Editing a nanobody against a C40 family peptidase

The target is a C40 family peptidase, or possibly one domain of it: MASAIINTAKSYLNVPYVWGGTSVQGFDCSGFIQYVYGKHGVTLPRVTSDQYNAGTAISKSSLKPGDLVFFETYKPGASHVGIYLGNNQFIHASSGAGKVIISNLTSTYYTEHYIGSRRVLK

The starting nanobody, numbered sequentially along its chain, is: QVQLQESGGGLVQSGGSLRLSCAASRNDVKFILMGWYRQAPGNQRELVASINISGEIYYVDSVKGRFTISRDIAENTVYLQMNSLNPEDTAVYYCKGTSPSSDTEYDYWGKGTQVTVSS

Predicted starting complex, target first:
């Protein structure tokens, strides 16, 4: 399951970031998550803060590929989300990059802004 | 190296208004997120308002309807219009900007400007 989700997520690398976006023409962060997991029969909420309550809480040290990683950005609480790929990497729709990219959890920014992770796969 | 500099702080009577400005030292660093934080003595720094490149805005509940955040993208400047001030708004106000680079982002902080609201 996780490998299939990750392969699907990677197929959307460089798809434009669009606020409110939920399709291959453009994604926002939580829309990207909802779309990718939805293609594999995993229904997730539309909004990042609700995605942060989905599944089981996972510590950073217990992350597995396919887990969701969450960050605090423009507002308090979970306001950004990505898919953990393993090797401290995650894929996400980034407003900063303007598109779907892969970033590192170990960068200063994502380390400081990290707030938690969720496992939504069985 | 970009620096953020706040201005517009000062002493004001309760019910009064102030307009804070925060300008970047360089125009070639683009900010995808800018915001205002405040810190009163003995308290944690709190996010007051933010605005991102998509125009999404956040306000903490205690300032909604009284404060307005805006930005001038061309000038790399963010503003905070503070109306109906009360003594509980007294704090050092800090500007923050987040800029993208490659596969990550960087936070930049201003040095702060004091806002004091007398009763």

All structures and binding outcomes here are computed, not measured.

Should S50Y/T98Y/D103V/T104V be considered a predicted gain-of-binding variant? In CDR2, S50 hydrogen-bonds to the backbone of target Y74. In CDR3, T98 rests on target Y109, D103 hydrogen-bonds to target S103 and N104, and T104 to target S107.

Result: No, predicted binding falls sharply, and no reliable pose emerges. Lost hydrogen bonds and added bulk are both plausible causes.

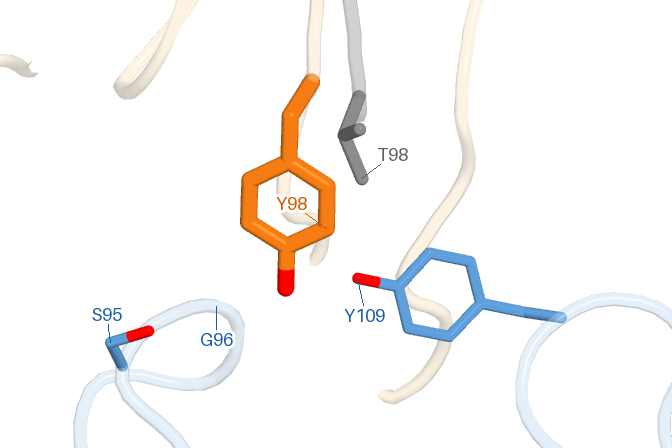
T98Y beside target S95, G96 and Y109, with the old side chain gray, the new one orange and the target blue. Throughout, dashed lines are the polar contacts of just the one model drawn; the text goes by what most predictions agree on, which may be fewer bonds.

Which direction does predicted affinity move with N52L/Y58S, both in CDR2? N52 grazes target Y74, while Y58 lies against target K75 and P76.

Result: Steeply downward, without a dependable pose. Serine probably cannot replace the ring's broad contact, though leucine may share the blame.

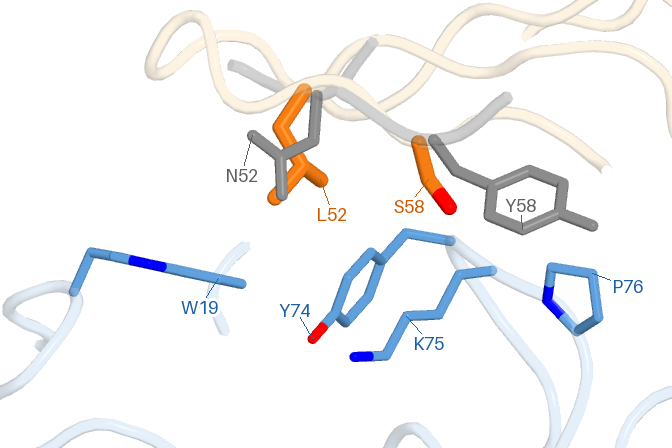
Y58S and N52L near target W19, Y74, K75 and P76.

Does T104G alone improve predicted affinity? This CDR3 threonine hydrogen-bonds to target S107.

Result: No, it drops greatly, and the binder's placement becomes uncertain. Glycine removes the side chain and frees the backbone, so it may loosen the whole loop.

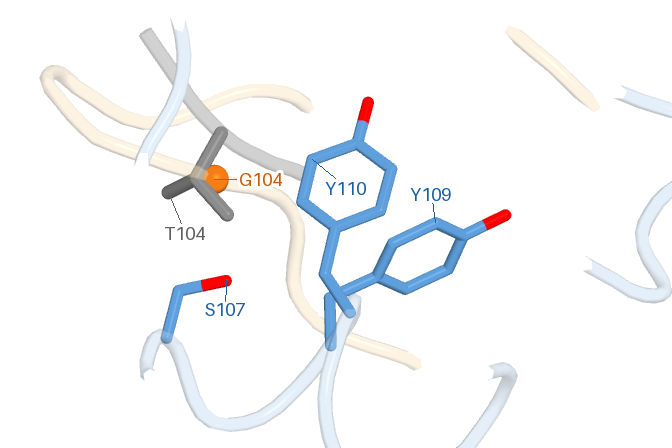
T104G near target S107, Y109 and Y110.

Is P100Y a gain-of-binding variant in the model? P100, in CDR3, sits against target G96.

Result: Yes, it gains predicted binding and becomes the working design. Tyrosine covers target A97 as well as G96, and binder E105 now packs against and hydrogen-bonds to target Y110. Binder S54 leaves target W19, and the hydrogen bonds from binder D103 to target S103 and binder T104 to target S107 disappear, so these seem dispensable. A flat ring probably suits a loop whose tiny side chains leave its backbone exposed.

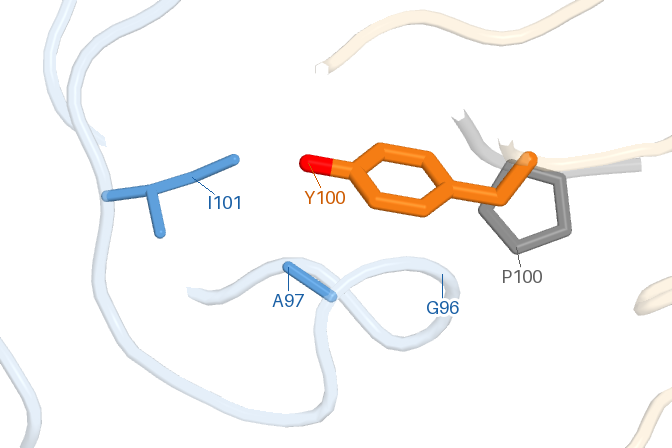
P100Y with target G96, A97 and I101.

Where does predicted affinity go with S50H/E56D/T104R/D107R? Binder S50 bonds to the target's Y74 backbone, and T104 now only brushes target S107. E56, in CDR2, hydrogen-bonds to target Y17 and lies on W19 and Y74. D107, in CDR3, rests on target Y109 and hydrogen-bonds to H113, close to the like-charged E112.

Result: Far downward, with no trustworthy pose. Arginine might be expected to suit target E112, but any benefit could be buried by disruption at the other contacts.

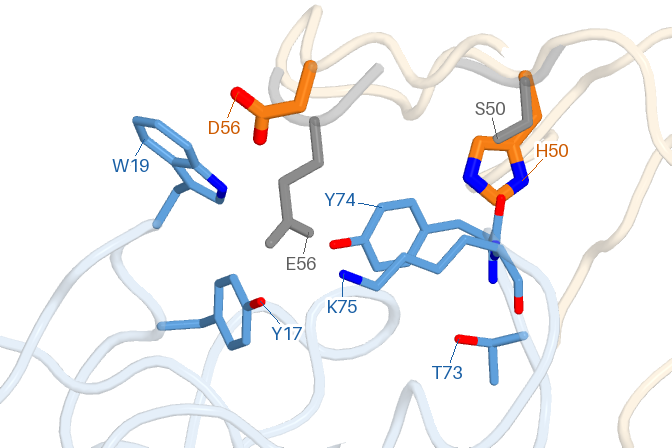
E56D and S50H, laid onto the earlier design's pose, with target Y17, W19, T73, Y74 and K75.

Can you tell me whether S50T/D107G improves predicted affinity? Binder S50 holds the target's Y74 backbone, and D107 meets target Y109 and H113 beside E112.

Result: No, it drops heavily, and the model cannot settle on a pose. Losing aspartate's contacts may outweigh any relief of charge repulsion, or threonine's extra methyl may crowd position 50.

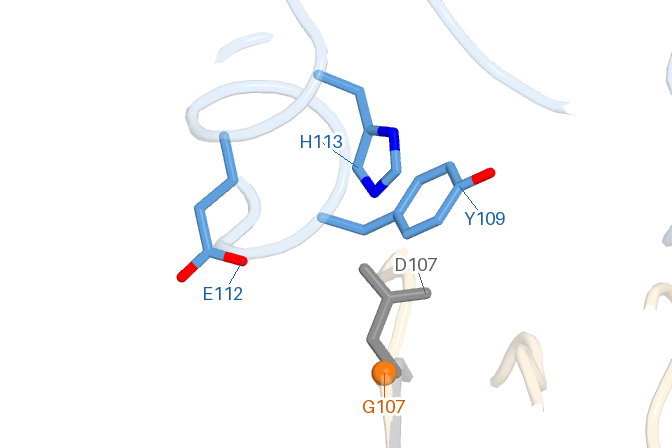
D107G, laid onto the earlier design's pose, with target Y109, E112 and H113.

Should we count Y100A/S102G/T104R/E105G, all in CDR3, as a predicted gain? Y100 covers target G96 and A97, S102 has no lasting contact, and T104 skims target S107. E105 lies against target Y109 and Y110, hydrogen-bonding to the latter.

Result: No, the predicted loss is large, and no clear pose remains. Two contacting side chains are cut back together, and the new glycines may also make the loop too flexible.

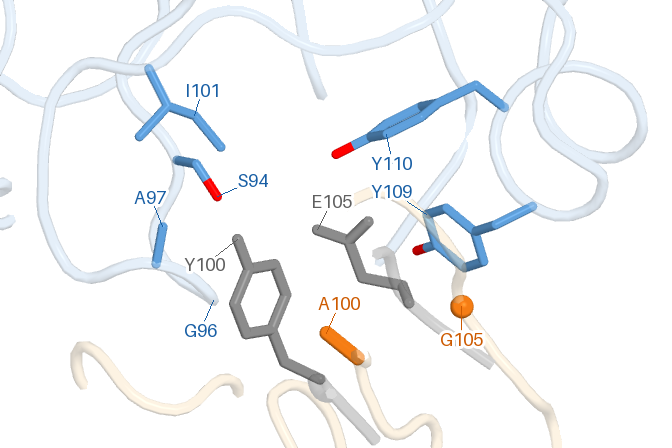
E105G and Y100A with target S94, G96, A97, I101, Y109 and Y110.

Which way does Y100V/S101E move predicted affinity? Binder Y100 lies over target G96 and A97, while its neighbor S101 has no regular partner.

Result: Sharply downward, with the pose unresolved. Valine is hydrophobic but short and branched, probably a poor substitute for a ring. The added negative charge could also matter.

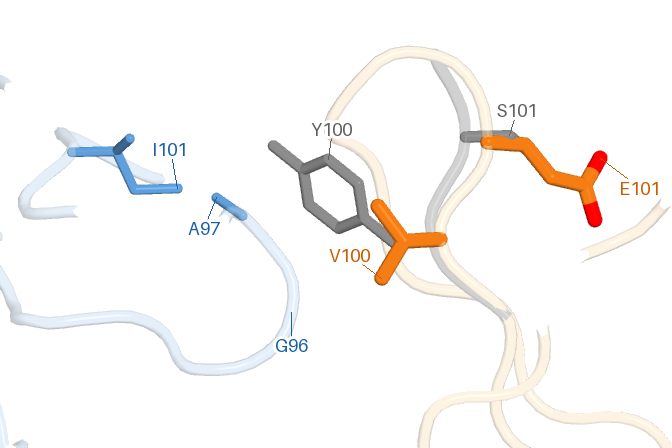
Y100V and S101E near target G96, A97 and I101.

Does N52L/I53F/Y58P/E105S improve modelled affinity? In CDR2, N52 and I53 lightly touch target Y74 and S95 respectively, and Y58 leans on target K75 and P76. Binder E105 engages target Y109 and Y110.

Result: No, it falls a long way, with no convincing pose. Proline may distort the backbone besides removing a ring, and serine probably lacks glutamate's reach. N52L again accompanies the loss of Y58, so its own effect is unknown.

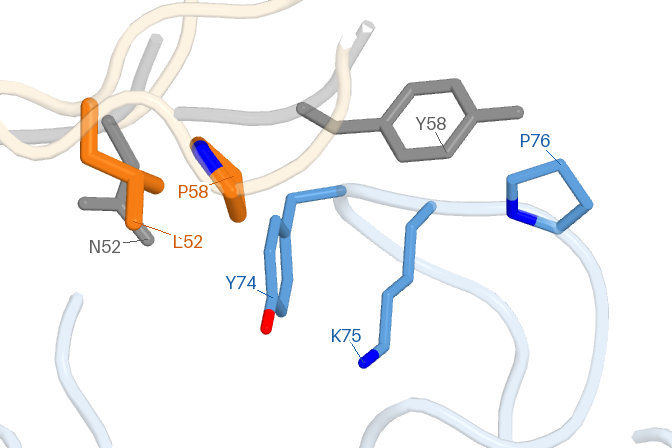
Y58P and N52L, laid onto the earlier design's pose, with target Y74, K75 and P76.

Is Y100N by itself a predicted gain-of-binding variant? The binder's tyrosine rests on target G96 and A97.

Result: No, it loses much of its predicted binding and has no reliable pose. This isolates position 100, and suggests that a small polar side chain cannot stand in for the aromatic surface.

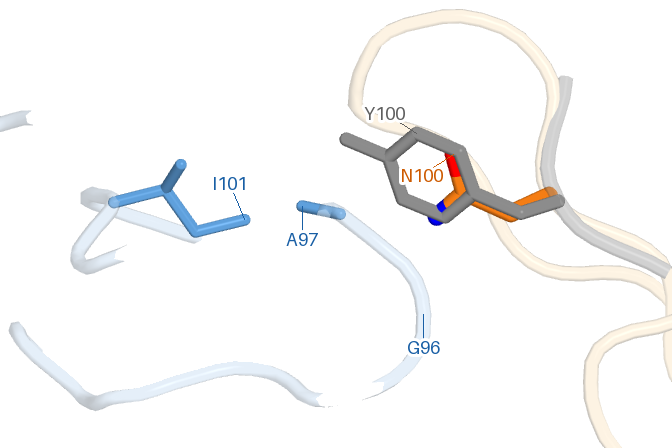
Y100N with target G96, A97 and I101.

In which direction does predicted affinity move with S50G/S99A? Binder S50 hydrogen-bonds to the target's Y74 backbone, and S99, in CDR3, makes no consistent contact.

Result: Upward, and both edits enter the working design. G50 only grazes target Y74, and A99 remains out of steady contact. Binder L33 shifts from target Y74 to T73, while binder N52 settles on target Y74 and S54 returns to target W19. Repacking may compensate for the lost hydrogen bond, but the contacts do not reveal which edit helps.

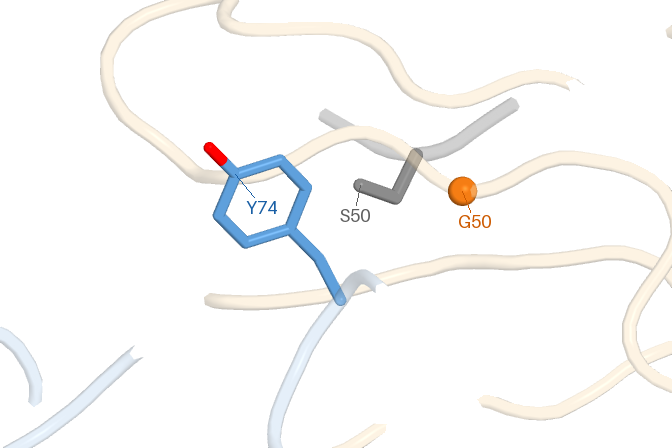
S50G beside target Y74.

Would you expect G50R/N52D/T98S/Y100R to improve affinity? Binder G50 brushes target Y74, N52 lies against it, and T98 meets target Y109. Y100 now reaches target I101 as well as G96 and A97.

Result: No, predicted affinity drops steeply, leaving no credible pose. Arginine may be too large at 50 and a poor replacement for the ring at 100, though the edits cannot be separated.

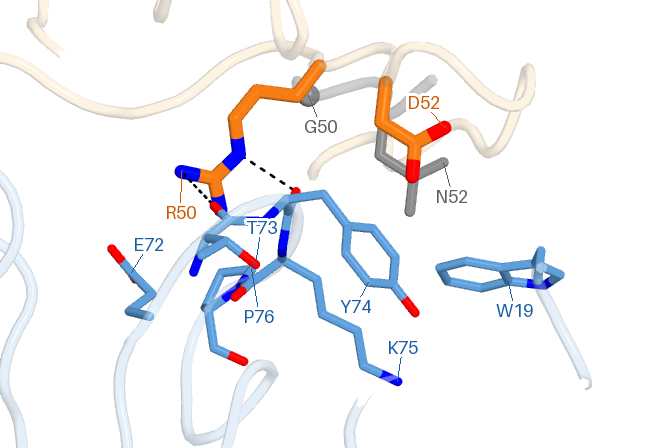
G50R and N52D with target W19, E72, T73, Y74, K75 and P76.

Should G50S/N52M/Y100F/S101R be considered a predicted gain? Binder G50 and N52 flank target Y74, the glycine only just touching it. Y100 covers target G96, A97 and I101, and S101 has no stable partner.

Result: Yes, it gains predicted binding and becomes the working design. S50 restores the backbone hydrogen bond, and M52 spans target W19 and Y74. F100 keeps the tyrosine's packing, suggesting the hydroxyl is unnecessary, while R101 finds no steady contact. Binder L33 returns from target T73 to Y74, but framework L47 leaves target P76 and S54 leaves target W19. Flexible, nonpolar methionine plausibly suits the two target rings, although no single edit can take the credit.

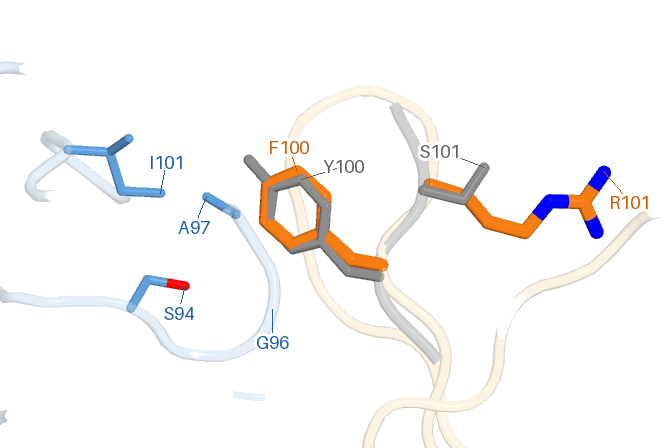
Y100F and S101R with target S94, G96, A97 and I101.

Which direction does predicted affinity take with T98W? The binder's threonine sits against target Y109.

Result: Far downward, with no dependable pose. Tryptophan is probably too bulky here, which would also fit the earlier variant carrying T98Y.

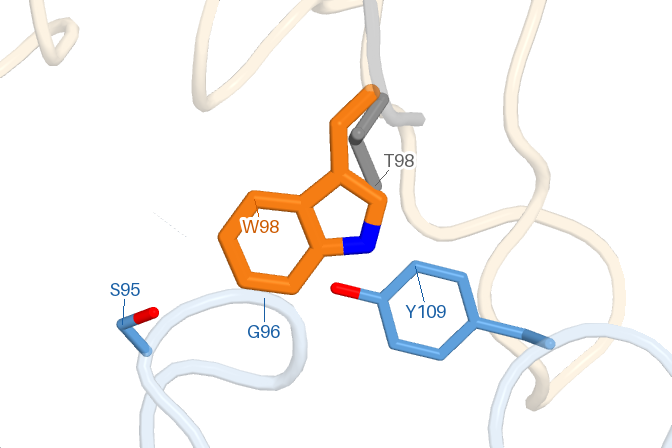
T98W near target S95, G96 and Y109.

Can you say whether L33Y/E56A/Y58W/D107T improves predicted affinity? L33, in CDR1, touches target Y74. Binder E56 lies on target W19 and Y74 and hydrogen-bonds to W19, Y58 covers target K75 and P76, and D107 meets target Y109 and H113 near E112.

Result: No, it drops greatly, although a pose is still predicted. Y33 touches target T73 and Y74, and W58 keeps K75 and P76. A56 retains only packing on target W19, T107 scarcely reaches target Y109 and H113, and binder L47 loses target K75. The larger rings apparently cannot offset the lost hydrogen bonds and packing.

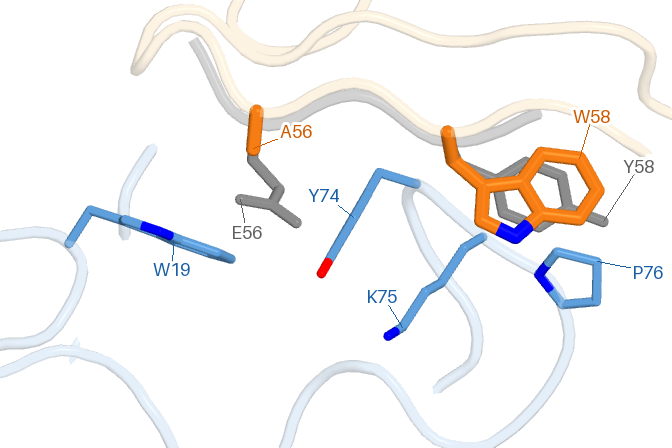
Y58W and E56A with target W19, Y74, K75 and P76.

The best design overall carries N52M/S99A/P100F/S101R. It is predicted to bind far better than the start, with moderate confidence in its interface: QVQLQESGGGLVQSGGSLRLSCAASRNDVKFILMGWYRQAPGNQRELVASIMISGEIYYVDSVKGRFTISRDIAENTVYLQMNSLNPEDTAVYYCKGTAFRSDTEYDYWGKGTQVTVSS

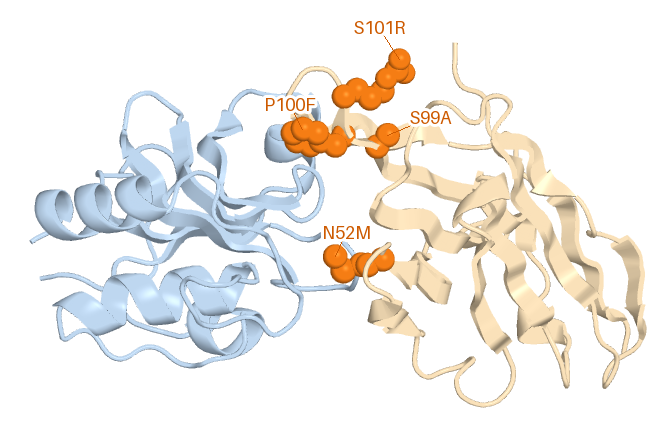
The final complex, with the target pale blue, the binder pale orange and side chains that differ from the start as orange spheres.

What does this target want from a binder? The predictions most clearly favor an aromatic ring at binder position 100, tyrosine or phenylalanine, over the target's G96, A97 and I101. Around target W19 and Y74, they favor a small residue at 50, serine or glycine, with methionine at 52 and glutamate at 56, while binder Y58 covers target K75 and P76. Binder I32, L33 and L47 add nonpolar packing on target G96, Y74 and K75 respectively.

Against target Y109, the predictions favor a compact T98, alongside E105, which hydrogen-bonds to target S94 and Y110, and D107, which bonds to target H113 despite nearby E112. The support for 50, 52, 56, 58, 105 and 107 comes only from combined edits. The predictions disfavor tryptophan at 98, asparagine at 100 and glycine at 104, each tested alone, and more tentatively bulk at 50 or trimming the acidic side chains that contact the target.